# Shaping a minibinder against a bacterial Fe-S cluster protein

We start with a helical minibinder of 72 residues, which lays its first two helices against an Fe-S cluster protein from the bacterial candidate phyla.

The target sequence: MTDEVMARAVSGPGSSTSRRGPLLYSDVIRERWRRPRFRGDLPGASAVAEDVNPLCGDRVRLMLALADDRVAGARFVGDSCAICTASADVVAELVVGRSRVEALTVDAADVLAVLQADIRPTRMRCVTLPLSVLAAALKGKR

The starting binder: NLEELIMKKEILLENIYDSMEELYERYVKKKKKGEKVSDKEFEKNLKFLQTMRFKINKMTDEEFEKFLKALQ

On helix 1, binder Glu10, Glu14 and Asp18 form salt bridges with target arginines. Helix 2 meets the target's Pro54–Cys56 loop and the region around Asp79. Every structure and outcome here is a prediction, with no experimental measurement behind it. We compare each mutant with the best design so far, which we call the reference.

## 1. p.Glu21Leu/p.Phe54Met

With p.Glu21Leu/p.Phe54Met, the binder is expected to bind more avidly than the starting design. Binder Leu21 stays against target Leu55 and adds Thr122, plausibly suiting that nonpolar neighbourhood better than a carboxylate. Binder Met54 keeps target Asp79 and trades Gly57 for Ser80. We can't divide the credit, and both changes carry forward.

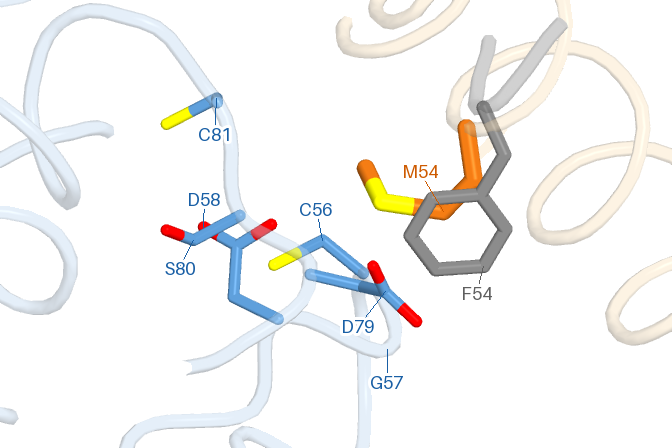
Here is p.Phe54Met near target Gly57, Asp79 and Ser80, with the old side chain gray, the new one orange and target residues blue. Dashes in these pictures mark polar contacts in a single prediction; a bond that most other predictions lack is treated as absent in the text.

## 2. p.Arg53Lys/p.Met54Asn

Computationally, p.Arg53Lys/p.Met54Asn binds less well than the reference. Binder Lys53 preserves the salt bridge to target Asp58 and the backbone hydrogen bond to Cys56, but no longer packs against that cysteine. Binder Asn54 only grazes target Asp79. Thinner packing may explain the decline.

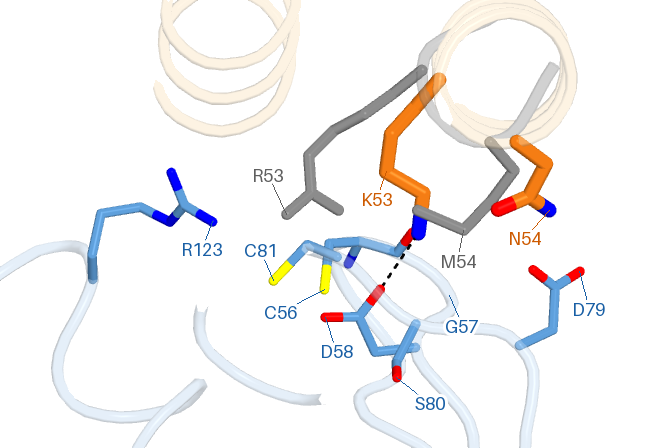
We see p.Arg53Lys/p.Met54Asn beside target Cys56, Asp58 and Asp79.

## 3. p.Glu10Lys/p.Glu14Lys

The model suggests that p.Glu10Lys/p.Glu14Lys leaves affinity far lower than before. In the reference, binder Glu10 pairs with target Arg30, and binder Glu14 with target Arg120 and Arg123. The mutant can't be placed reliably at all, probably because reversing these charges turns attraction into repulsion.

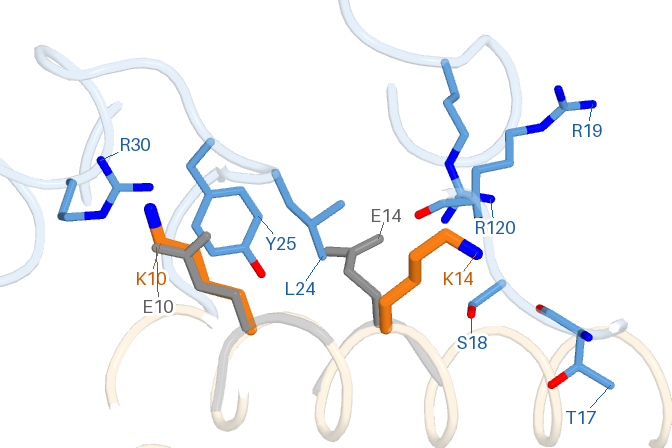
The p.Glu10Lys/p.Glu14Lys mutant is laid onto the earlier pose, near target Tyr25, Arg30 and Arg120.

## 4. p.Lys9Glu/p.Met20Val/p.Lys44Glu

The p.Lys9Glu/p.Met20Val/p.Lys44Glu mutant is predicted to bind less tightly than the reference. Binder Glu9 gains a salt bridge to target Arg34, while binder position 44 stays uninvolved. The shorter binder Val20 touches target Leu55 instead of Cys56, a swap that may outweigh the new charge pair.

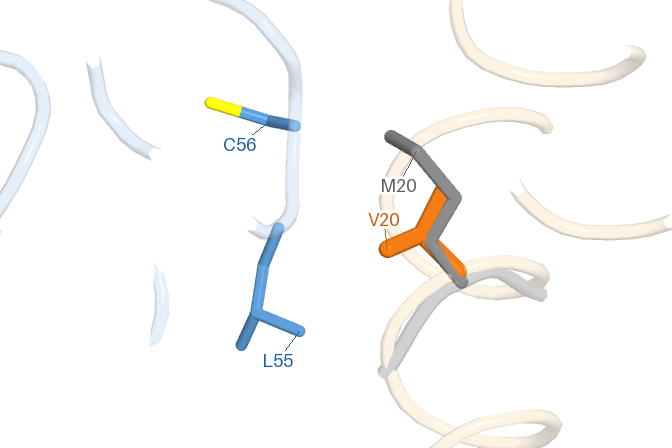
This is p.Met20Val beside target Leu55 and Cys56.

## 5. p.Glu3Arg/p.Met7Tyr

With p.Glu3Arg/p.Met7Tyr, the binder is expected to bind more avidly than the reference. Binder position 3, previously unengaged, now rests on target Leu23, as does binder Ile6. Binder Tyr7 covers target Pro22 as well as Leu23. Broader coverage of this loop seems to help, and we keep both changes.

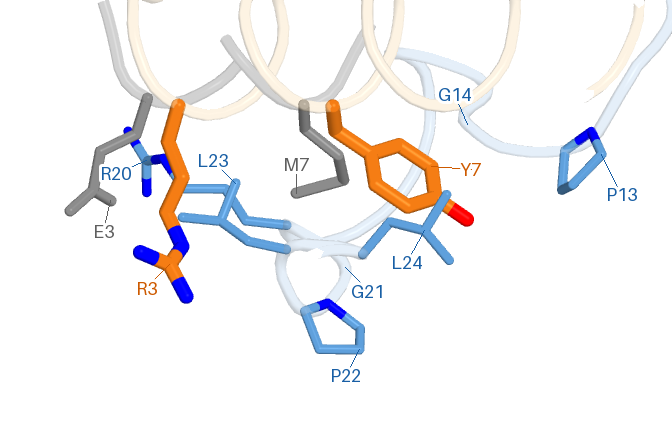
Here p.Glu3Arg/p.Met7Tyr appears with target Pro22, Leu23 and Leu24.

## 6. p.Arg3Lys/p.Asp18Glu

Computationally, p.Arg3Lys/p.Asp18Glu compares unfavorably with the reference. Binder Glu18 still pairs with target Arg120, but the binder shifts, and its Lys3 and Ile6 come away from target Leu23. Conserving charge need not conserve fit.

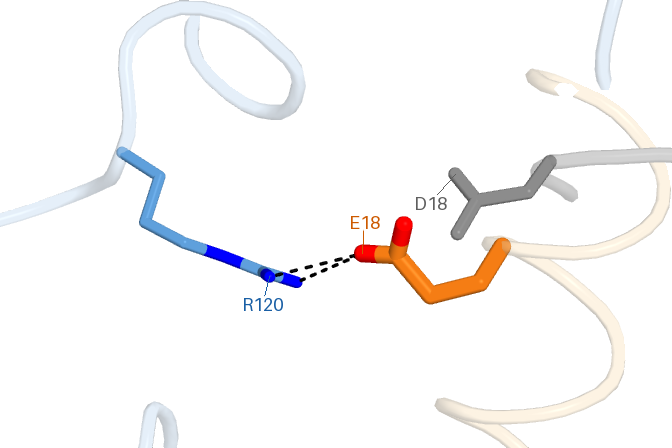
We see p.Asp18Glu with target Arg120.

## 7. p.Arg3His/p.Asn57Ser/p.Phe67Leu

The model suggests that p.Arg3His/p.Asn57Ser/p.Phe67Leu leaves affinity about where it was. Binder His3 only brushes target Leu23, binder Ser57 loses the hydrogen bond to target Ser80, and binder Leu67, on helix 3, leaves target Met6. These contacts may be dispensable, or their loss offset. The reference stays.

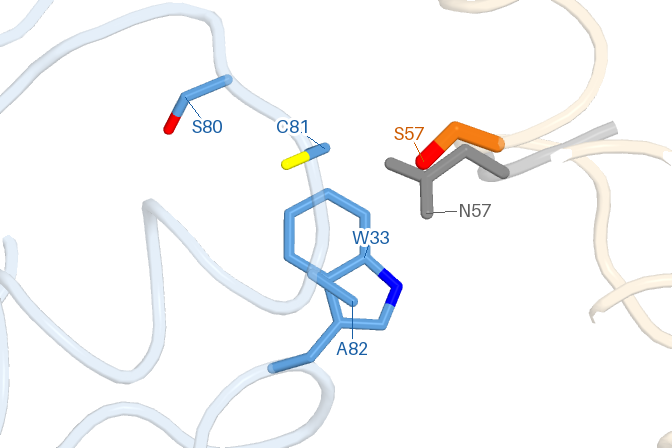
This is p.Asn57Ser near target Trp33, Ser80 and Cys81.

## 8. p.Leu21Ile/p.Phe48Tyr

The p.Leu21Ile/p.Phe48Tyr mutant is predicted to bind less tightly than the reference. Binder Ile21 still meets target Thr122, and the ring at binder position 48 moves from target Met1 to Thr2. These small rearrangements don't clearly explain the result.

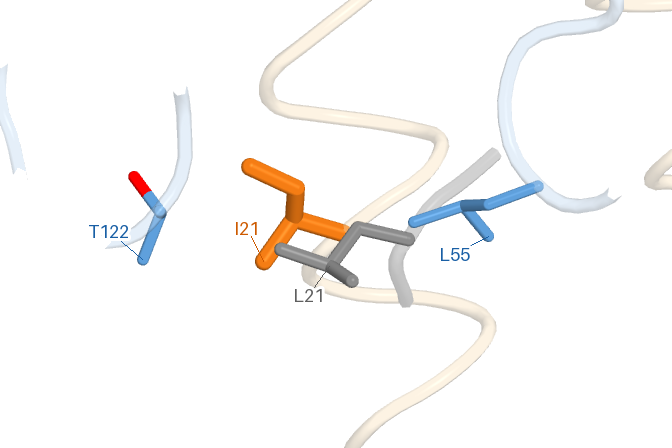
Here is p.Leu21Ile with target Leu55 and Thr122.

## 9. p.Leu13Ile/p.Tyr17His/p.Asn57Thr

With p.Leu13Ile/p.Tyr17His/p.Asn57Thr, the binder is expected to bind more avidly than the reference. Binder His17 hydrogen-bonds to target Arg123, where tyrosine bonded to the Thr122 backbone, and binder Glu14 now packs against that arginine too. Binder Thr57 exchanges a hydrogen bond to target Ser80 for contact with Trp33, while binder Ile13 remains peripheral. A closer fit around the arginine may contribute. All three changes carry forward.

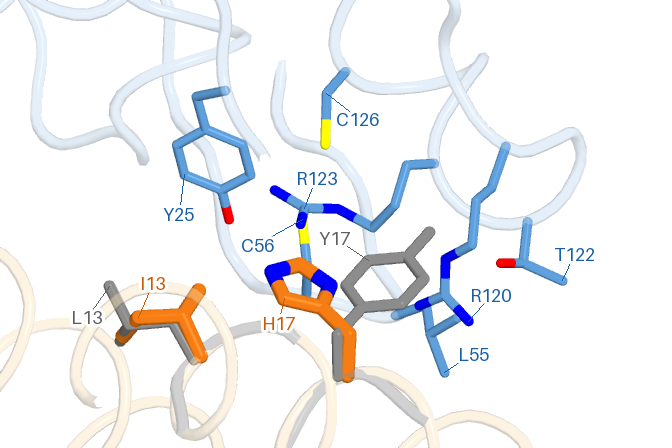
We see p.Leu13Ile/p.Tyr17His among target Tyr25, Cys56, Thr122 and Arg123.

## 10. p.Ile11Leu/p.Ile16Pro

Computationally, p.Ile11Leu/p.Ile16Pro binds far less well than the reference. Binder Leu11 settles onto target Leu24, and binder position 16 makes no lasting contact before or after. Proline, though, lacks the backbone hydrogen a helix needs, so it probably distorts helix 1. Consistent with that, binder Leu12 and Asn15 lose target Ala9.

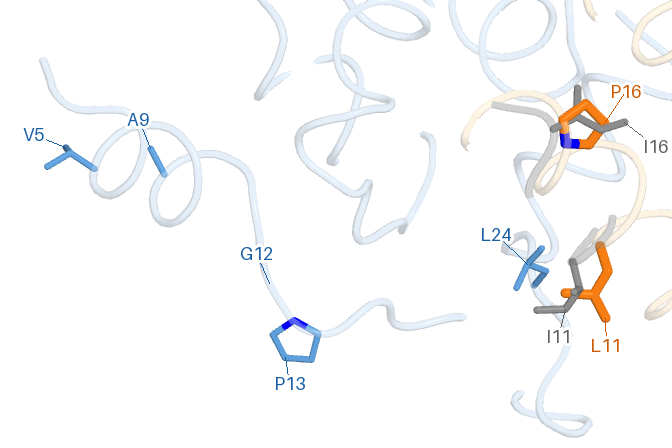
This is p.Ile11Leu/p.Ile16Pro with target Val5, Ala9 and Leu24.

## 11. p.Leu12Met/p.Asn45Glu/p.Gln50Ile

The model suggests that p.Leu12Met/p.Asn45Glu/p.Gln50Ile leaves affinity lower than before. Binder Ile50 still lies against target Cys56 and Gly57, but can't supply glutamine's hydrogen bonds to the Pro54 and Leu55 backbone. That is a likely cost, although binder positions 12 and 45 also lose target Ala9 and Met1, respectively.

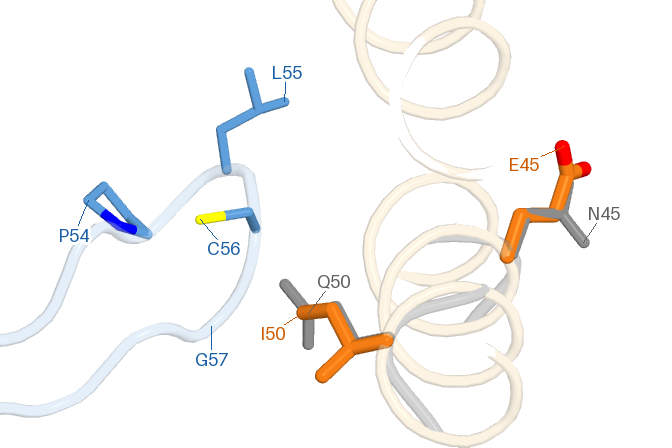
With the old binder laid onto the new pose, we see p.Asn45Glu/p.Gln50Ile and target Pro54–Gly57.

## 12. p.Ile6Asp/p.Tyr24Trp

The p.Ile6Asp/p.Tyr24Trp mutant is predicted to bind less tightly than the reference. Binder Asp6 gives up target Leu23 for a salt bridge with Arg34, and binder Trp24 spreads from target Leu55 onto Pro54. Meanwhile, binder Glu14 loses its hold on target Tyr25. The gains apparently don't cover the losses.

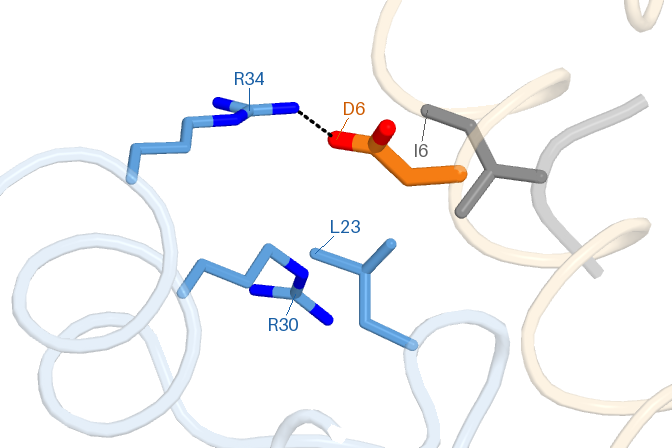
Here is p.Ile6Asp near target Leu23, Arg30 and Arg34.

## 13. p.Ile11Lys/p.Arg53Met

With p.Ile11Lys/p.Arg53Met, the binder is expected to bind more avidly than the reference. Binder Lys11 lies against target Leu24, which isoleucine only grazed. Binder Met53 gives up the bonds to target Asp58 and Cys56, and merely brushes Cys81 and Arg123. The contacts alone don't explain the gain, though removing a positive charge near target Arg123 might help. We keep both changes.

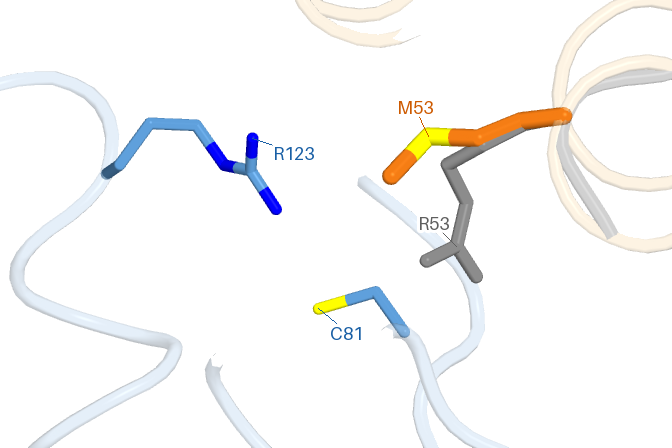
With the old binder laid onto the new pose, p.Arg53Met appears beside target Cys81 and Arg123.

## 14. p.Tyr7Phe/p.Leu21Arg/p.Gln50Tyr

Computationally, p.Tyr7Phe/p.Leu21Arg/p.Gln50Tyr compares very unfavorably with the reference. Binder Phe7 retains its neighbours, while binder Arg21 adds a hydrogen bond to target Thr122 but puts a charge beside Leu55. Binder Tyr50 bonds to target Asp58 and Asp79 instead of the Pro54 and Leu55 backbone. Since binder Met20 also loses target Leu55, a disturbed grip on that loop seems plausible.

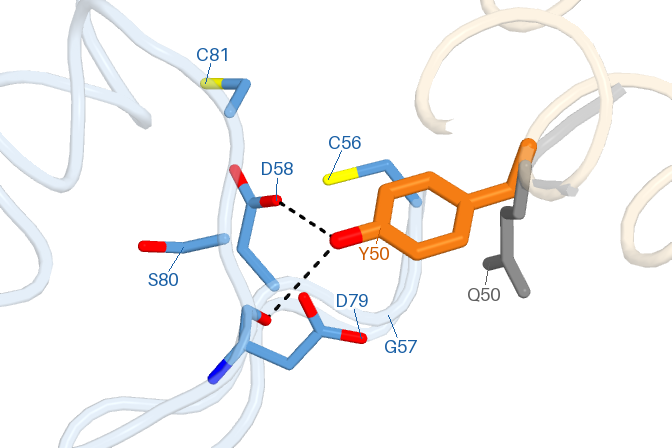
This is p.Gln50Tyr near target Cys56, Asp58 and Asp79, with the old binder laid onto the new pose.

## 15. p.Leu46Ile/p.Gln50Asn

The model suggests that p.Leu46Ile/p.Gln50Asn leaves affinity far lower than before. Binder Asn50 keeps an amide but loses the hydrogen bonds to target Pro54 and Leu55, presumably because it is a carbon shorter. Binder Ile46 and Met20 also draw back from target Leu55. Both of these conservative-looking changes weaken contact with the same loop.

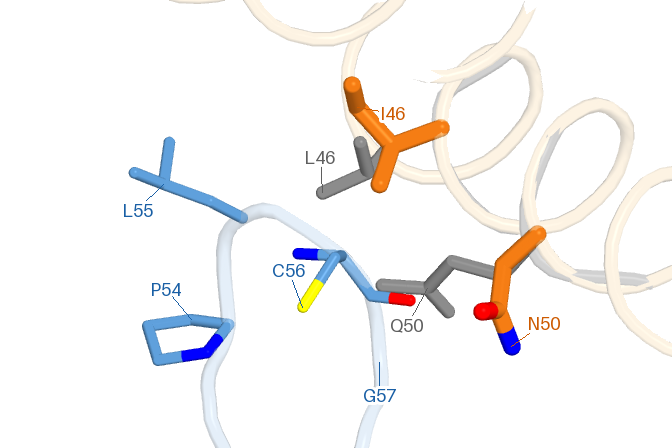
We see p.Leu46Ile/p.Gln50Asn along target Pro54–Gly57, with the old binder laid onto the new pose.

## 16. p.Tyr7Met/p.Leu21Phe/p.Met53Phe

The p.Tyr7Met/p.Leu21Phe/p.Met53Phe mutant is predicted to bind about as tightly as the reference. Binder Met7 adds target Pro22, binder Phe21 keeps target Leu55 and Thr122, and binder Phe53 settles against target Cys56, Cys81 and Arg123. These sites seem to tolerate other hydrophobic shapes, but the extra contact brings no net gain, so the reference stays.

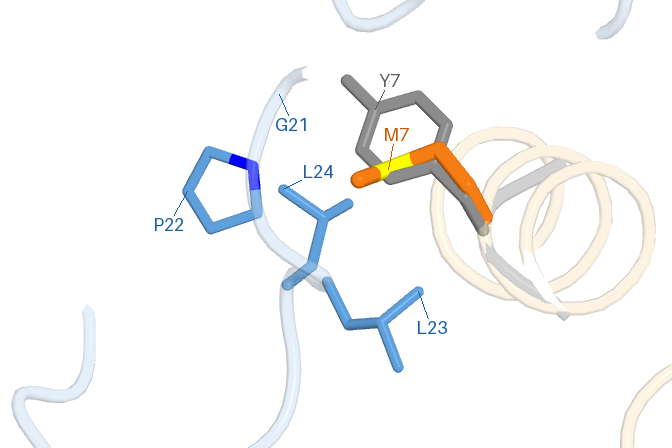
With the old binder laid onto the new pose, p.Tyr7Met appears with target Gly21–Leu24.

## 17. p.His17Glu/p.Thr57Met

With p.His17Glu/p.Thr57Met, the binder is expected to bind far less avidly than the reference. Before the changes, binder His17 rests on target Arg123 and binder Thr57 on target Trp33. Glutamate beside arginine sounds attractive, yet no trustworthy arrangement emerges, so we have no new contacts to tell us why.

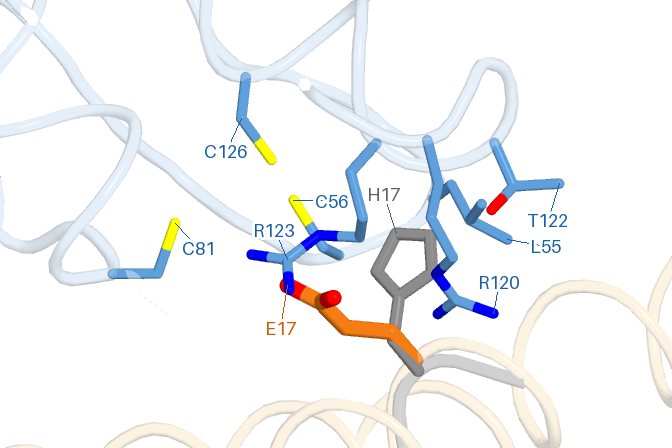
Here p.His17Glu is laid onto the earlier pose, near target Cys56, Arg120 and Arg123.

## 18. p.Glu10Asp/p.Met53Arg

Computationally, p.Glu10Asp/p.Met53Arg binds far less well than the reference. Binder Asp10 keeps the salt bridge to target Arg30 but loses the hydrogen bonds to the Leu24 and Tyr25 backbone. Binder Arg53 recovers its bonds to target Cys56 and Asp58. Aspartate's shorter reach is a likely cause, though the returning arginine may share the blame.

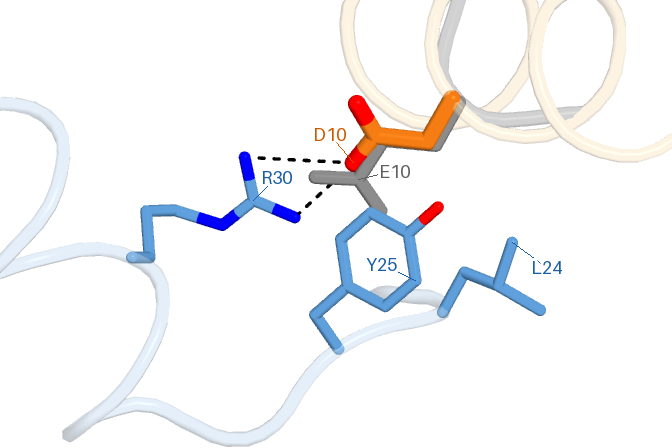
This is p.Glu10Asp beside target Leu24, Tyr25 and Arg30, with the old binder laid onto the new pose.

## What this target asks of a binder

Our best design is mutant 13, predicted to bind far better than the start. It carries p.Glu3Arg/p.Met7Tyr/p.Ile11Lys/p.Leu13Ile/p.Tyr17His/p.Glu21Leu/p.Arg53Met/p.Phe54Met/p.Asn57Thr.

Its sequence: NLRELIYKKEKLIENIHDSMLELYERYVKKKKKGEKVSDKEFEKNLKFLQTMMMKITKMTDEEFEKFLKALQ

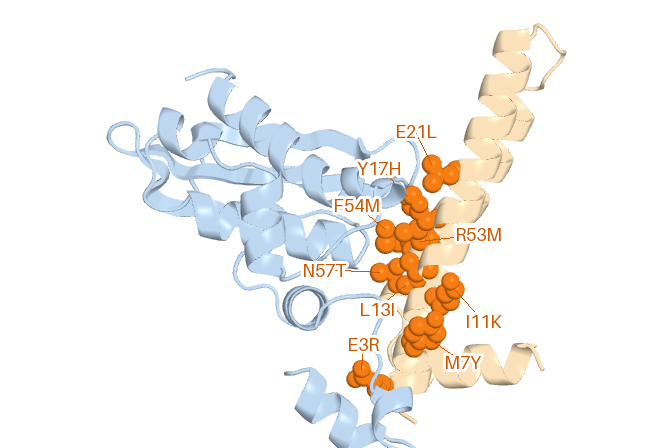
The final complex shows the target in pale blue and the binder in pale orange, with side chains that differ from the start as orange spheres.

Because the changes always come in groups, each position's preference is an inference. On helix 1, the predictions favor glutamate at binder positions 10 and 14, accompanied by Asp18, facing target Arg30, Arg120 and Arg123. On helix 2, they favor binder Gln50, whose amide reaches the backbone of target Pro54 and Leu55. Every mutant that replaces it is predicted to bind worse.

Around these anchors, they favor nonpolar packing. Binder Met20, Leu21, Tyr24 and Leu46 surround target Leu55, while binder Ile6, Tyr7 and the long side chains of Arg3 and Lys11 cover target Leu23 and Leu24. The favored binder also has His17 against target Arg123, a hydrophobic residue at position 53, Met54 against target Asp79 and Ser80, and Thr57 against target Trp33.

The predictions argue against reversing the acidic anchors, shortening binder Glu10 or Gln50, putting proline inside helix 1, or pairing glutamate at binder position 17 with methionine at 57. And they don't reliably reward a new salt bridge that comes at the expense of existing packing and hydrogen bonds.